# A minibinder against the helical face of phosphoglycolate phosphatase

A histidine near the start of a helix marks this site on phosphoglycolate phosphatase from Gammaproteobacteria. An isoleucine and a proline on the following turn offer a small nonpolar surface, and a neighboring helix presents charged arginines. The binder is an 89-residue miniprotein. Every structure and binding effect described here is computed, not measured.

Target sequence: MNNLSSPRAILFDLDGTLLDTARDMGNALNLMLKQHDLPPRHYSEYRPIASHGAKGMLSLGFGERLESLNYDQLRTDFLRYYARQLQQHTCLFDGVALLIAGLEEAGLPWGIVTNKPGHLTIPLLQHFPELSQADVVISGDTLPQRKPHPAQLLLAQKELAVDPGCIWYIGDAERDMQAARAASMVPVLAEYGYICPSEYPHQWDTALRISRPDQLLEYLSS

Starting binder: MKKNIAVFFFAPGTSKLLGKGEVTAESYEEVKEKVRPLAKEAGFTDEEFDEAMEDTREEVEEILSGENENGAYYDESKPLIVFVLKREN

The two are predicted to dock like this:
């Protein structure tokens, strides 16, 4: 029984939801691993955890070695490598361009709420004119709190001036579903994103699961 | 050949956007000269600007040569200048 009211606004995570960013993050990790004389990681290993950001990527690549290394330096190095090759392979997920065009044609406000830092988010978005009309962009360091804390979603909600119960938040991780619930918004899982099966995604508290971005158009008021 | 480059200025550590602009240039020196007044408007001292430009020299040269479309030297303890090659569409 799927009795959802139509959204009056939609907020999106960026990595694993609008943009397919895993290869560029994996490439940055593998450049670092080569400098440390460590074996590269395969796409199948890093894709499921790509939404965990620098910490997840470095934990995958370095493992227990992180305890004997300066983590803050490794994180800085990772972000520097990633920033230099930010969009070599990054693209919109199939159906995102159609989805965003449909939202704008319907006059539906929409935005981006991501844990990605602003100095990476803003330049990355320059390469995607399809996303240039977002009504709000909240980056991972815009506030001291990050998802799963609801603060970033509540900030976006204030800027949109829409009742949170009418806002859908689309993301690919459990922290996204948790942040949406904590903000009294509708959590929607992007099953096409960076989902690790060992994290038991079938147990996550969601209102809806979508296998393609453009499925959201089916829920808009006509 | 000249490149049209978007430029963004960020505060240290928080990614607060301090300013933005565009320049058209064909050499690192020309980029630096055209970006300096934008950086001043964004609140950079001359010393902060000179250091940021030297830190990003290689990245800016990669944009100008066509080897890359993004140029940034990430250091959250310092104000940042980020360069993005603008597409011709």
């Amino acid at each position: 029984m799927n009795n959802l009211s139509s959204p009056r606004a939609i907020l999106f995570d960026l990595d694993g939801t609008l943009l397919d960013t895993a290869r560029d993050m994996g490439n940055a990790l593998n450049l670092m691993l080569k400098q440390h004389d460590l074996p590269p990681r395969h796409y199948s290993e890093y894709r499921p955890i790509a939404s965990h950001g620098a910490k997840g990527m470095l934990s995958l690549g370095f493992g227990e070695r992180l305890e004997s290394l300066n983590y803050d330096q490794l994180r800085t190095d990772f972000l520097r490598y990633y920033a230099r090759q930010l969009q070599q392979h990054t693209c919109l997920f199939d159906g995102v361009a159609l989805l965003i065009a449909g939202l704008e044609e319907a006059g539906l406000p929409w935005g981006i709420v991501t844990n990605k830092p602003g100095h990476l988010t803003i330049p990355l978005l320059q390469h995607f004119p399809e996303l240039s009309q977002a009504d709000v962009v909240i980056s991972g360091d815009t506030l001291p709190q990050r998802k799963p804390h609801p603060a970033q979603l509540l900030l976006a909600q204030k800027e949109l001036a829409v009742d949170p119960g009418c806002i859908w938040y689309i993301g690919d991780a459990e922290r996204d579903m948790q942040a949406a619930r904590a903000a009294s918004m509708v959590p929607v899982l992007a099953e096409y994103g960076y989902i690790c099966p060992s994290e038991y995604p079938h147990q996550w508290d969601t209102a809806l699961r979508i296998s393609r971005p453009d499925q959201l158009l089916e829920y808009l008021s006509s | 050949m000249k490149k049209n480059i978007a430029v963004f200025f960020f505060a240290p550590g928080t990614s607060k956007l301090l300013g933005k602009g565009e320049v058209t240039a064909e050499s690192y020196e020309e980029v630096k000269e055209k970006v300096r007044p934008l950086a001043k408007e964004a609140g950079f001292t001359d010393e902060e600007f000179d250091e940021a430009m030297e830190d990003t020299r290689e990245e800016v040269e990669e944009i100008l040569s066509g080897e890359n479309e993004n140029g940034a030297y990430y250091d959250e303890s310092k104000p940042l200048i980020v360069f993005v090659l603008k597409r011709e569409n």

Strands 1 and 3 of the binder lie against the target helix that carries H119, I122 and P123, while the binder's helix 2 faces target R80 and R84. Mutations always refer to the binder. Each mutant is built from, and compared with, the parent, meaning the best design so far.

## The strand 1 side and the surrounding loops

The first mutant is F8M/E76D/R87M. In the parent, F8 on strand 1 rests against target I122 and Q126, loop residue E76 forms a salt bridge with target R75, and loop residue R87 grazes target Q87. Per the model, the combination probably lowers affinity. M8 keeps the ring's partners and adds target P123, but the shorter D76 hardly reaches the arginine and M87 has no lasting contact. Either the lost salt bridge or the exchange of a rigid ring for a flexible chain could be responsible.

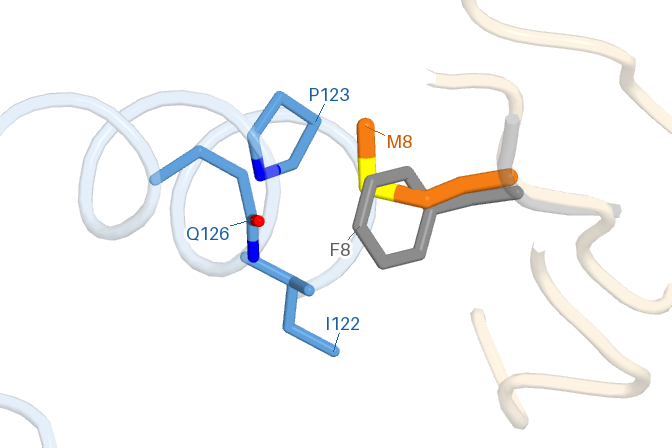
F8M beside target I122, P123 and Q126, with the old side chain in gray, the new one in orange and target residues in blue. The close-ups each come from a single predicted structure, whose polar contacts are dashed; the description keeps to bonds found in a majority of the models.

G13S/N70K/R87H changes three loop positions. G13 sits at the edge of target D141, N70 hydrogen-bonds to target H127, and R87 brushes target Q87. For this mutant, predicted affinity falls sharply relative to the parent. No reliable binding mode emerges, so there are no new contacts to read. Glycine allows backbone shapes that serine disfavors, and lysine cannot accept a hydrogen bond as asparagine can, but neither explanation is tested alone.

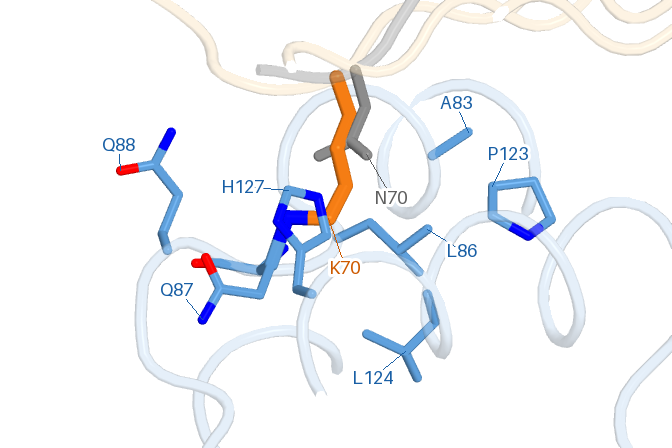
N70K among target residues including L86, Q87, P123 and H127.

S15E alters a loop serine that nestles against target G118 and H119, hydrogen-bonding to their backbone and to the H119 and D141 side chains. What happens to predicted binding is that it goes down. E15 retains only a contact with target D141, and the binder also loses the links from E59 to target R80 and from Y74 to target R75. A small hydroxyl probably suits this tight spot, whereas glutamate is longer, cannot donate a hydrogen bond and brings negative charge next to an aspartate.

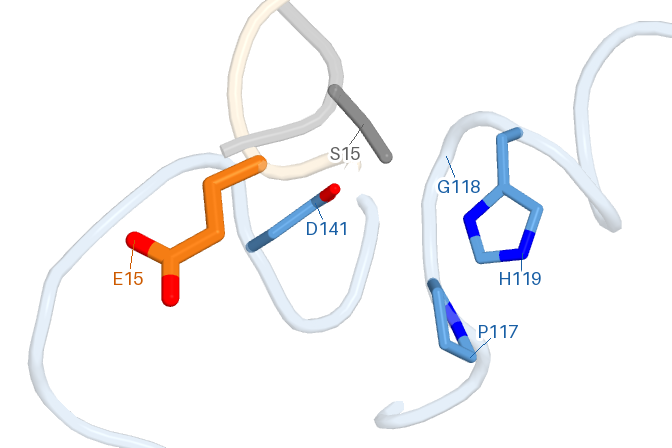
S15E with target P117, G118, H119 and D141.

## The long loop and helix 2

A72D puts a charge on a loop position that only skims target A83. The mutation is expected to leave affinity essentially intact. D72 sits more firmly against that alanine, N70 gains a hydrogen bond to target Q87, and Y74 gains a backbone-mediated one to target R80. Meanwhile E59 loses its salt bridge to target R80, and Y74 and E76 release target R75. The gains and losses may simply offset each other. The parent stays.

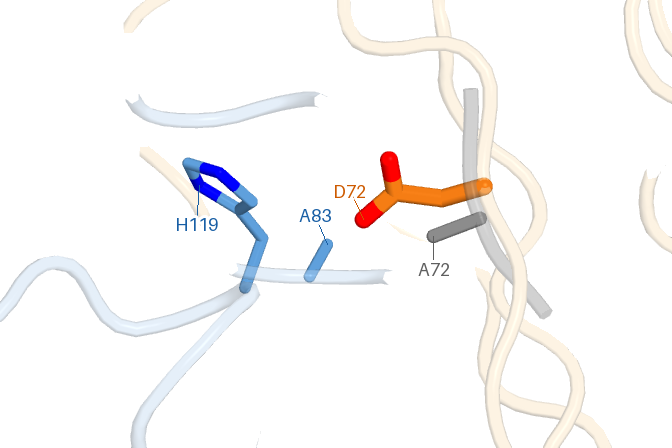
A72D near target A83 and H119.

E69F replaces a loop glutamate that hydrogen-bonds to target Q87. Here the prediction is that binding stays put. The ring makes only glancing contact with target Q87, Q88 and H127. Y74 again trades its bond to target R75 for a backbone-mediated one to R80, and E59 lets go of R80. The glutamate's bond is probably worth little at this polar rim, where the ring finds no pocket to fill. The mutation is not kept.

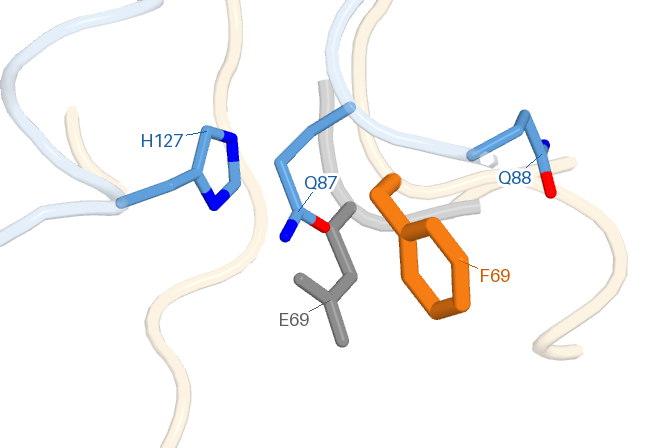
E69F alongside target Q87, Q88 and H127.

S15A/N70F/V84H changes the serine bonded to target G118, H119 and D141, the asparagine bonded to target H127, and a strand 3 valine lying against target P123 and H127. Put simply, the modelled binder sticks much less tightly. It has no dependable placement on the target. Neither alanine nor phenylalanine has a hydrogen-bonding side chain, and histidine is bulkier and more polar than valine, so several contacts may be lost at once.

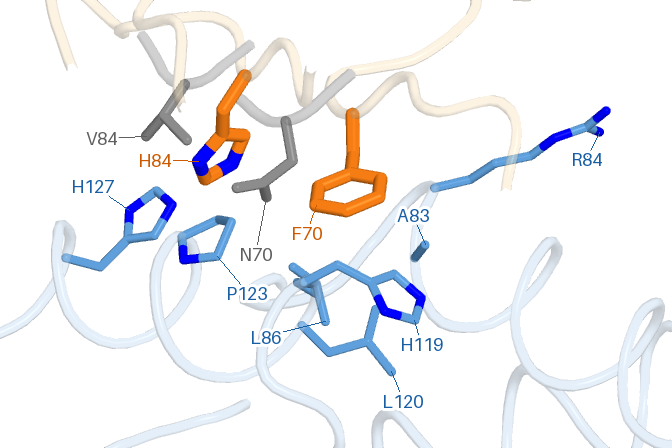
N70F and V84H with target residues including L86, H119, P123 and H127.

E62R reverses the charge of a helix 2 residue that forms a salt bridge with target R84. Per the model, it probably does not alter affinity, and the parent is retained. R62 now lies close to the target arginine, like charge against like. Binder E58 and E59 still pair with that arginine, which may make this bridge dispensable, and solvent can screen the repulsion between exposed side chains.

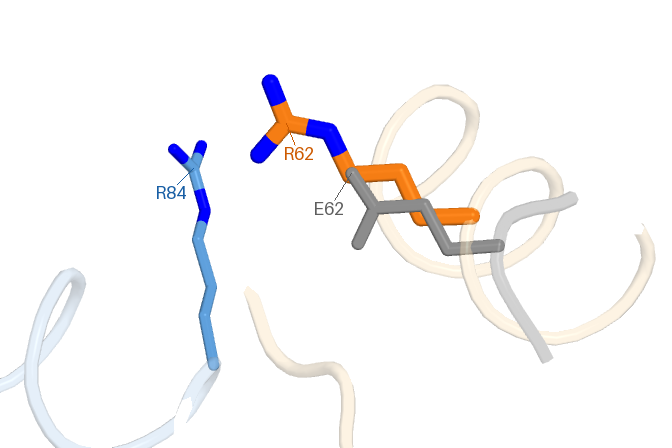
E62R next to target R84.

In Y73R/Y74K/L85N, loop residue Y73 starts out against target R80. Its neighbor Y74 contacts target T76, L79, R80 and H119 and hydrogen-bonds to R75, while L85 on strand 3 just reaches target H127. For this mutant, computed affinity drops steeply. The complex cannot be placed with confidence. A plausible reason is that two aromatic surfaces give way to positive charges beside the target's arginines, although L85N may also contribute.

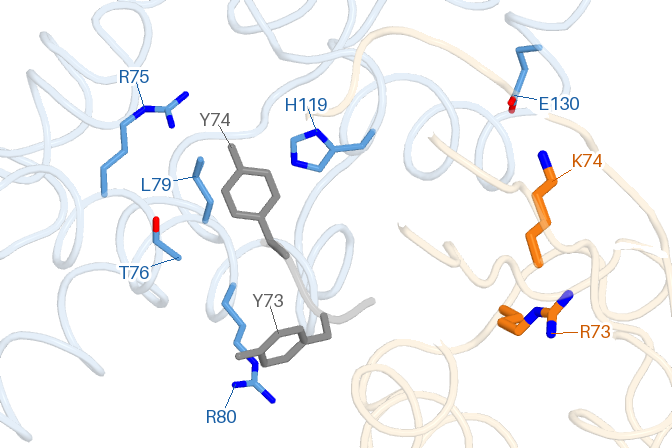
Y74K and Y73R laid over the parent's pose, with target residues including R75, T76, L79, R80 and H119.

## Strand 3 and the arginine-facing surface

V84Y enlarges the strand 3 valine that touches target P123 and H127. Predicted binding goes down. The tyrosine keeps contact with target H127 but loses P123, and binder N70 no longer hydrogen-bonds to H127. The large ring likely fits poorly over the proline and disturbs the neighboring polar contact, so added bulk does not translate into better packing.

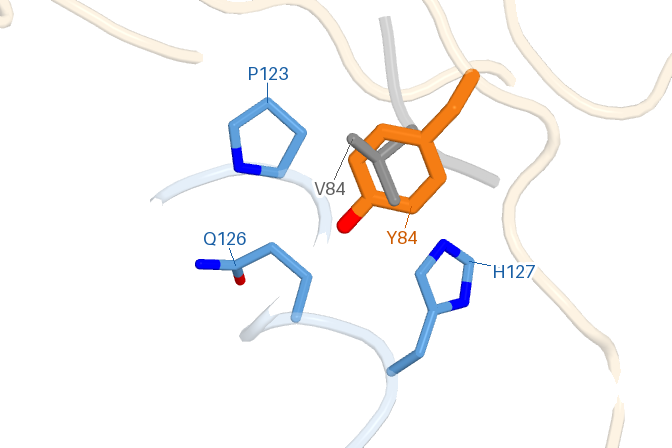
V84Y facing target P123, Q126 and H127.

E59M/A72E/Y73D spans helix 2 and the long loop. E59 forms salt bridges with target R80 and R84 and also lies along R84, A72 skims target A83, and Y73 leans on target R80. The set is expected to lower affinity greatly. No trustworthy pose remains. Since position 72 tolerates aspartate, suspicion falls more on the loss of E59 or the Y73 ring. Adding acids near an arginine patch evidently does not guarantee compensation.

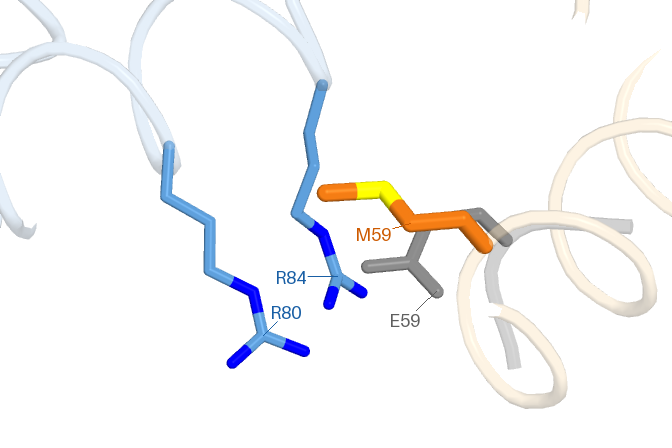
E59M laid over the parent's pose, beside target R80 and R84.

E62I/Y73F/V84I changes the glutamate paired with target R84, the tyrosine against target R80 and the valine against target P123 and H127. The forecast for this mutant is weaker binding. I62 makes no persistent contact, F73 only brushes R80, and I84 keeps P123 while exchanging H127 for Q126. Binder E69 also loses its bond to target Q87. Because E62R gives up the same salt bridge without a predicted cost, the changes at 73 and 84 are the likelier causes, though neither is isolated.

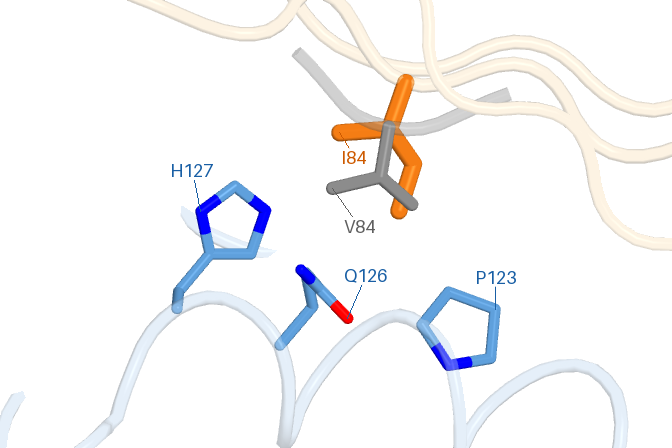
V84I with target P123, Q126 and H127.

## The sheet against the histidine-bearing helix

F10L trims a strand 1 ring that sits against target H119 and I122. Put simply, the mutation is predicted to make the binder stick more tightly, and this mutant becomes the parent. L10 keeps the same partners. Elsewhere, binder V82 reaches target H119, and E67 and N68 form hydrogen bonds with target Q85, the former involving backbone. Y74 loses target R75, T76 and L79. The smaller side chain may let the binder settle differently, since the gains appear away from position 10 itself.

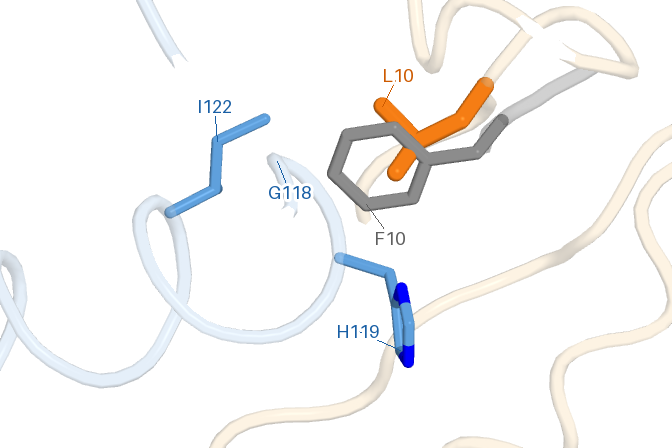
F10L against target G118, H119 and I122.

K16R/F83H/L85E is built on the L10 parent. Neither loop residue K16 nor strand 3 residue F83 has a consistent target contact, and L85 grazes target H127. Per the model, the trio probably lowers affinity by a wide margin. The binder's position on the target becomes uncertain. The parent's sparse contacts do not explain this. Two nonpolar strand residues turning polar together might unsettle the sheet, but individual effects cannot be separated here.

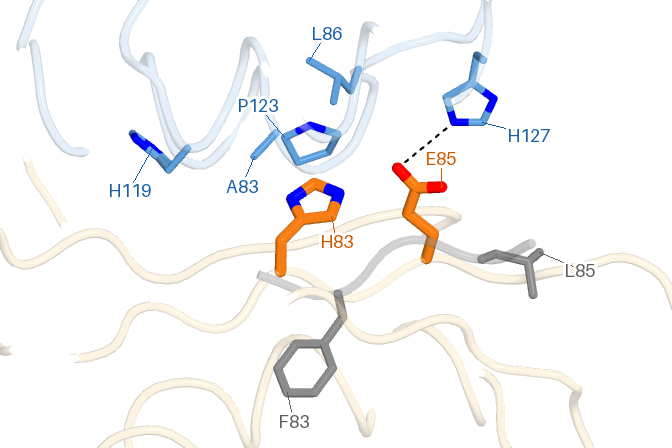
L85E and F83H with target A83, L86, H119, P123 and H127.

F8S/N68S/Y73Q shrinks three contacting residues. F8 meets target I122 and Q126, loop residue N68 touches target R84 and hydrogen-bonds to Q85, and Y73 rests on target R80. For this mutant, modelled affinity falls far below the parent's. No convincing bound arrangement is found. Removing aromatic surface against both target helices at once is a likely cause, with the shorter side chain at 68 possibly adding to it.

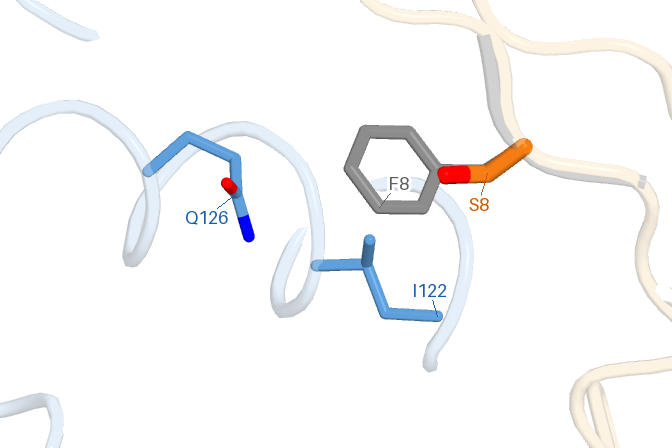
F8S laid over the parent's pose, near target I122 and Q126.

F8L/E62D/L85I is more conservative, altering the ring against target I122 and Q126, the acid paired with target R84 and the leucine at the edge of target H127. What happens to computed binding is that it declines. L8 keeps its partners and adds target P123, D62 falls short of R84, and I85 still only grazes H127. Binder S15 and R87 gain hydrogen bonds to the target H119 backbone and Q87, respectively, but L10 loses target I122 and V82 loses target H119. Looser packing across the sheet may outweigh the new polar contacts.

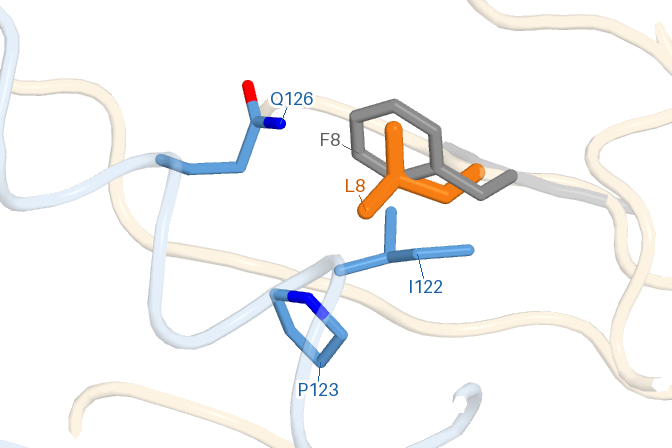
F8L beside target I122, P123 and Q126.

L85E on its own makes an acid of the strand 3 leucine that lightly touches target H127. It is expected to lower affinity. E85 has no stable target contact, and the backbone-mediated bond between binder E67 and target Q85 disappears. Leucine may help support the strand and the adjacent loop. The predicted loss is smaller than with K16R/F83H/L85E, so L85E alone does not account for that result.

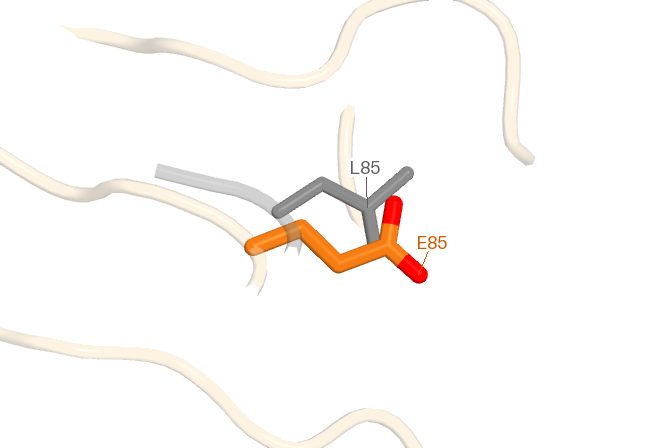
L85E, with no target residue close enough to be drawn.

L10F/A72S/F83H restores the strand 1 ring and changes a loop and a strand 3 position. In the parent, L10 contacts target H119 and I122, A72 skims target R80 and H119, and F83 makes no regular contact. Predicted binding goes up, and all three mutations are carried forward. F10 now reaches target P123 as well, H83 lies against that proline, and S72 lightly touches target R80, A83, H119 and L120. Binder S15 regains contact and hydrogen bonds with target H119, while V82 loses H119 and P123 and E67 loses Q85.

The rings at 10 and 83 may cover the proline better together, but no single mutation can take the credit. Context seems to matter, because F83H also appears in a mutant with much weaker predicted binding, and leucine is favored at position 10 in the starting background.

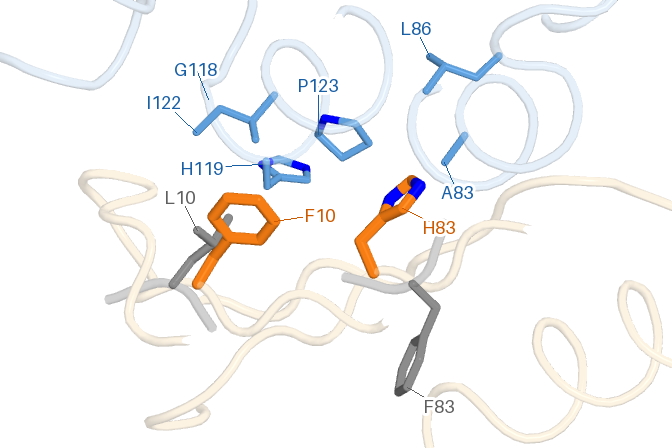
L10F and F83H with target residues including G118, H119, I122 and P123.

## What the target asks of a binder

The best design overall is L10F/A72S/F83H. With position 10 back to phenylalanine, it differs from the start only by A72S/F83H. Its predicted binding is far better than the start's, and its interface is modelled with confidence.

Final binder: MKKNIAVFFFAPGTSKLLGKGEVTAESYEEVKEKVRPLAKEAGFTDEEFDEAMEDTREEVEEILSGENENGSYYDESKPLIVHVLKREN

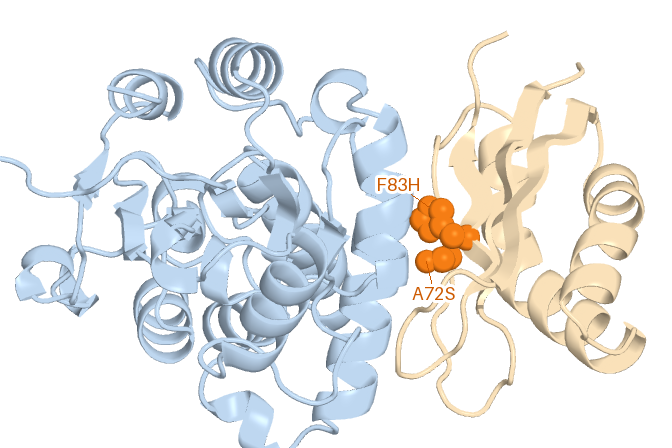
The final complex, with the target in pale blue, the binder in pale orange and side chains that differ from the start as orange spheres.

Along target H119, I122, P123 and Q126, the predictions favor close packing by the binder's sheet. The final design supplies phenylalanine at 8, histidine at 83 and phenylalanine at 10, where leucine also serves. Every replacement of F8 accompanies weaker predicted binding, though always alongside other mutations. At binder position 15, a small hydrogen-bonding serine suits the space by target G118, H119 and D141. Binder N70 and L85 meet target H127, and R87 hydrogen-bonds to target Q126.

Toward target R80 and R84, the favored designs keep acids at binder positions 58 and 59. They also keep tyrosines at 73 and 74, which end up against target T76 and R80 and against target H119, respectively. Binder positions 62, 69 and 72 each tolerate a substantial change, and the final design has a small serine at 72.

The predictions argue against glutamate at binder position 15 or 85 and against tyrosine at 84. With less certainty, because the evidence comes from combined mutations, they also disfavor replacing binder N70 or E59, or exchanging the rings at 8, 73 and 74 for polar or charged side chains.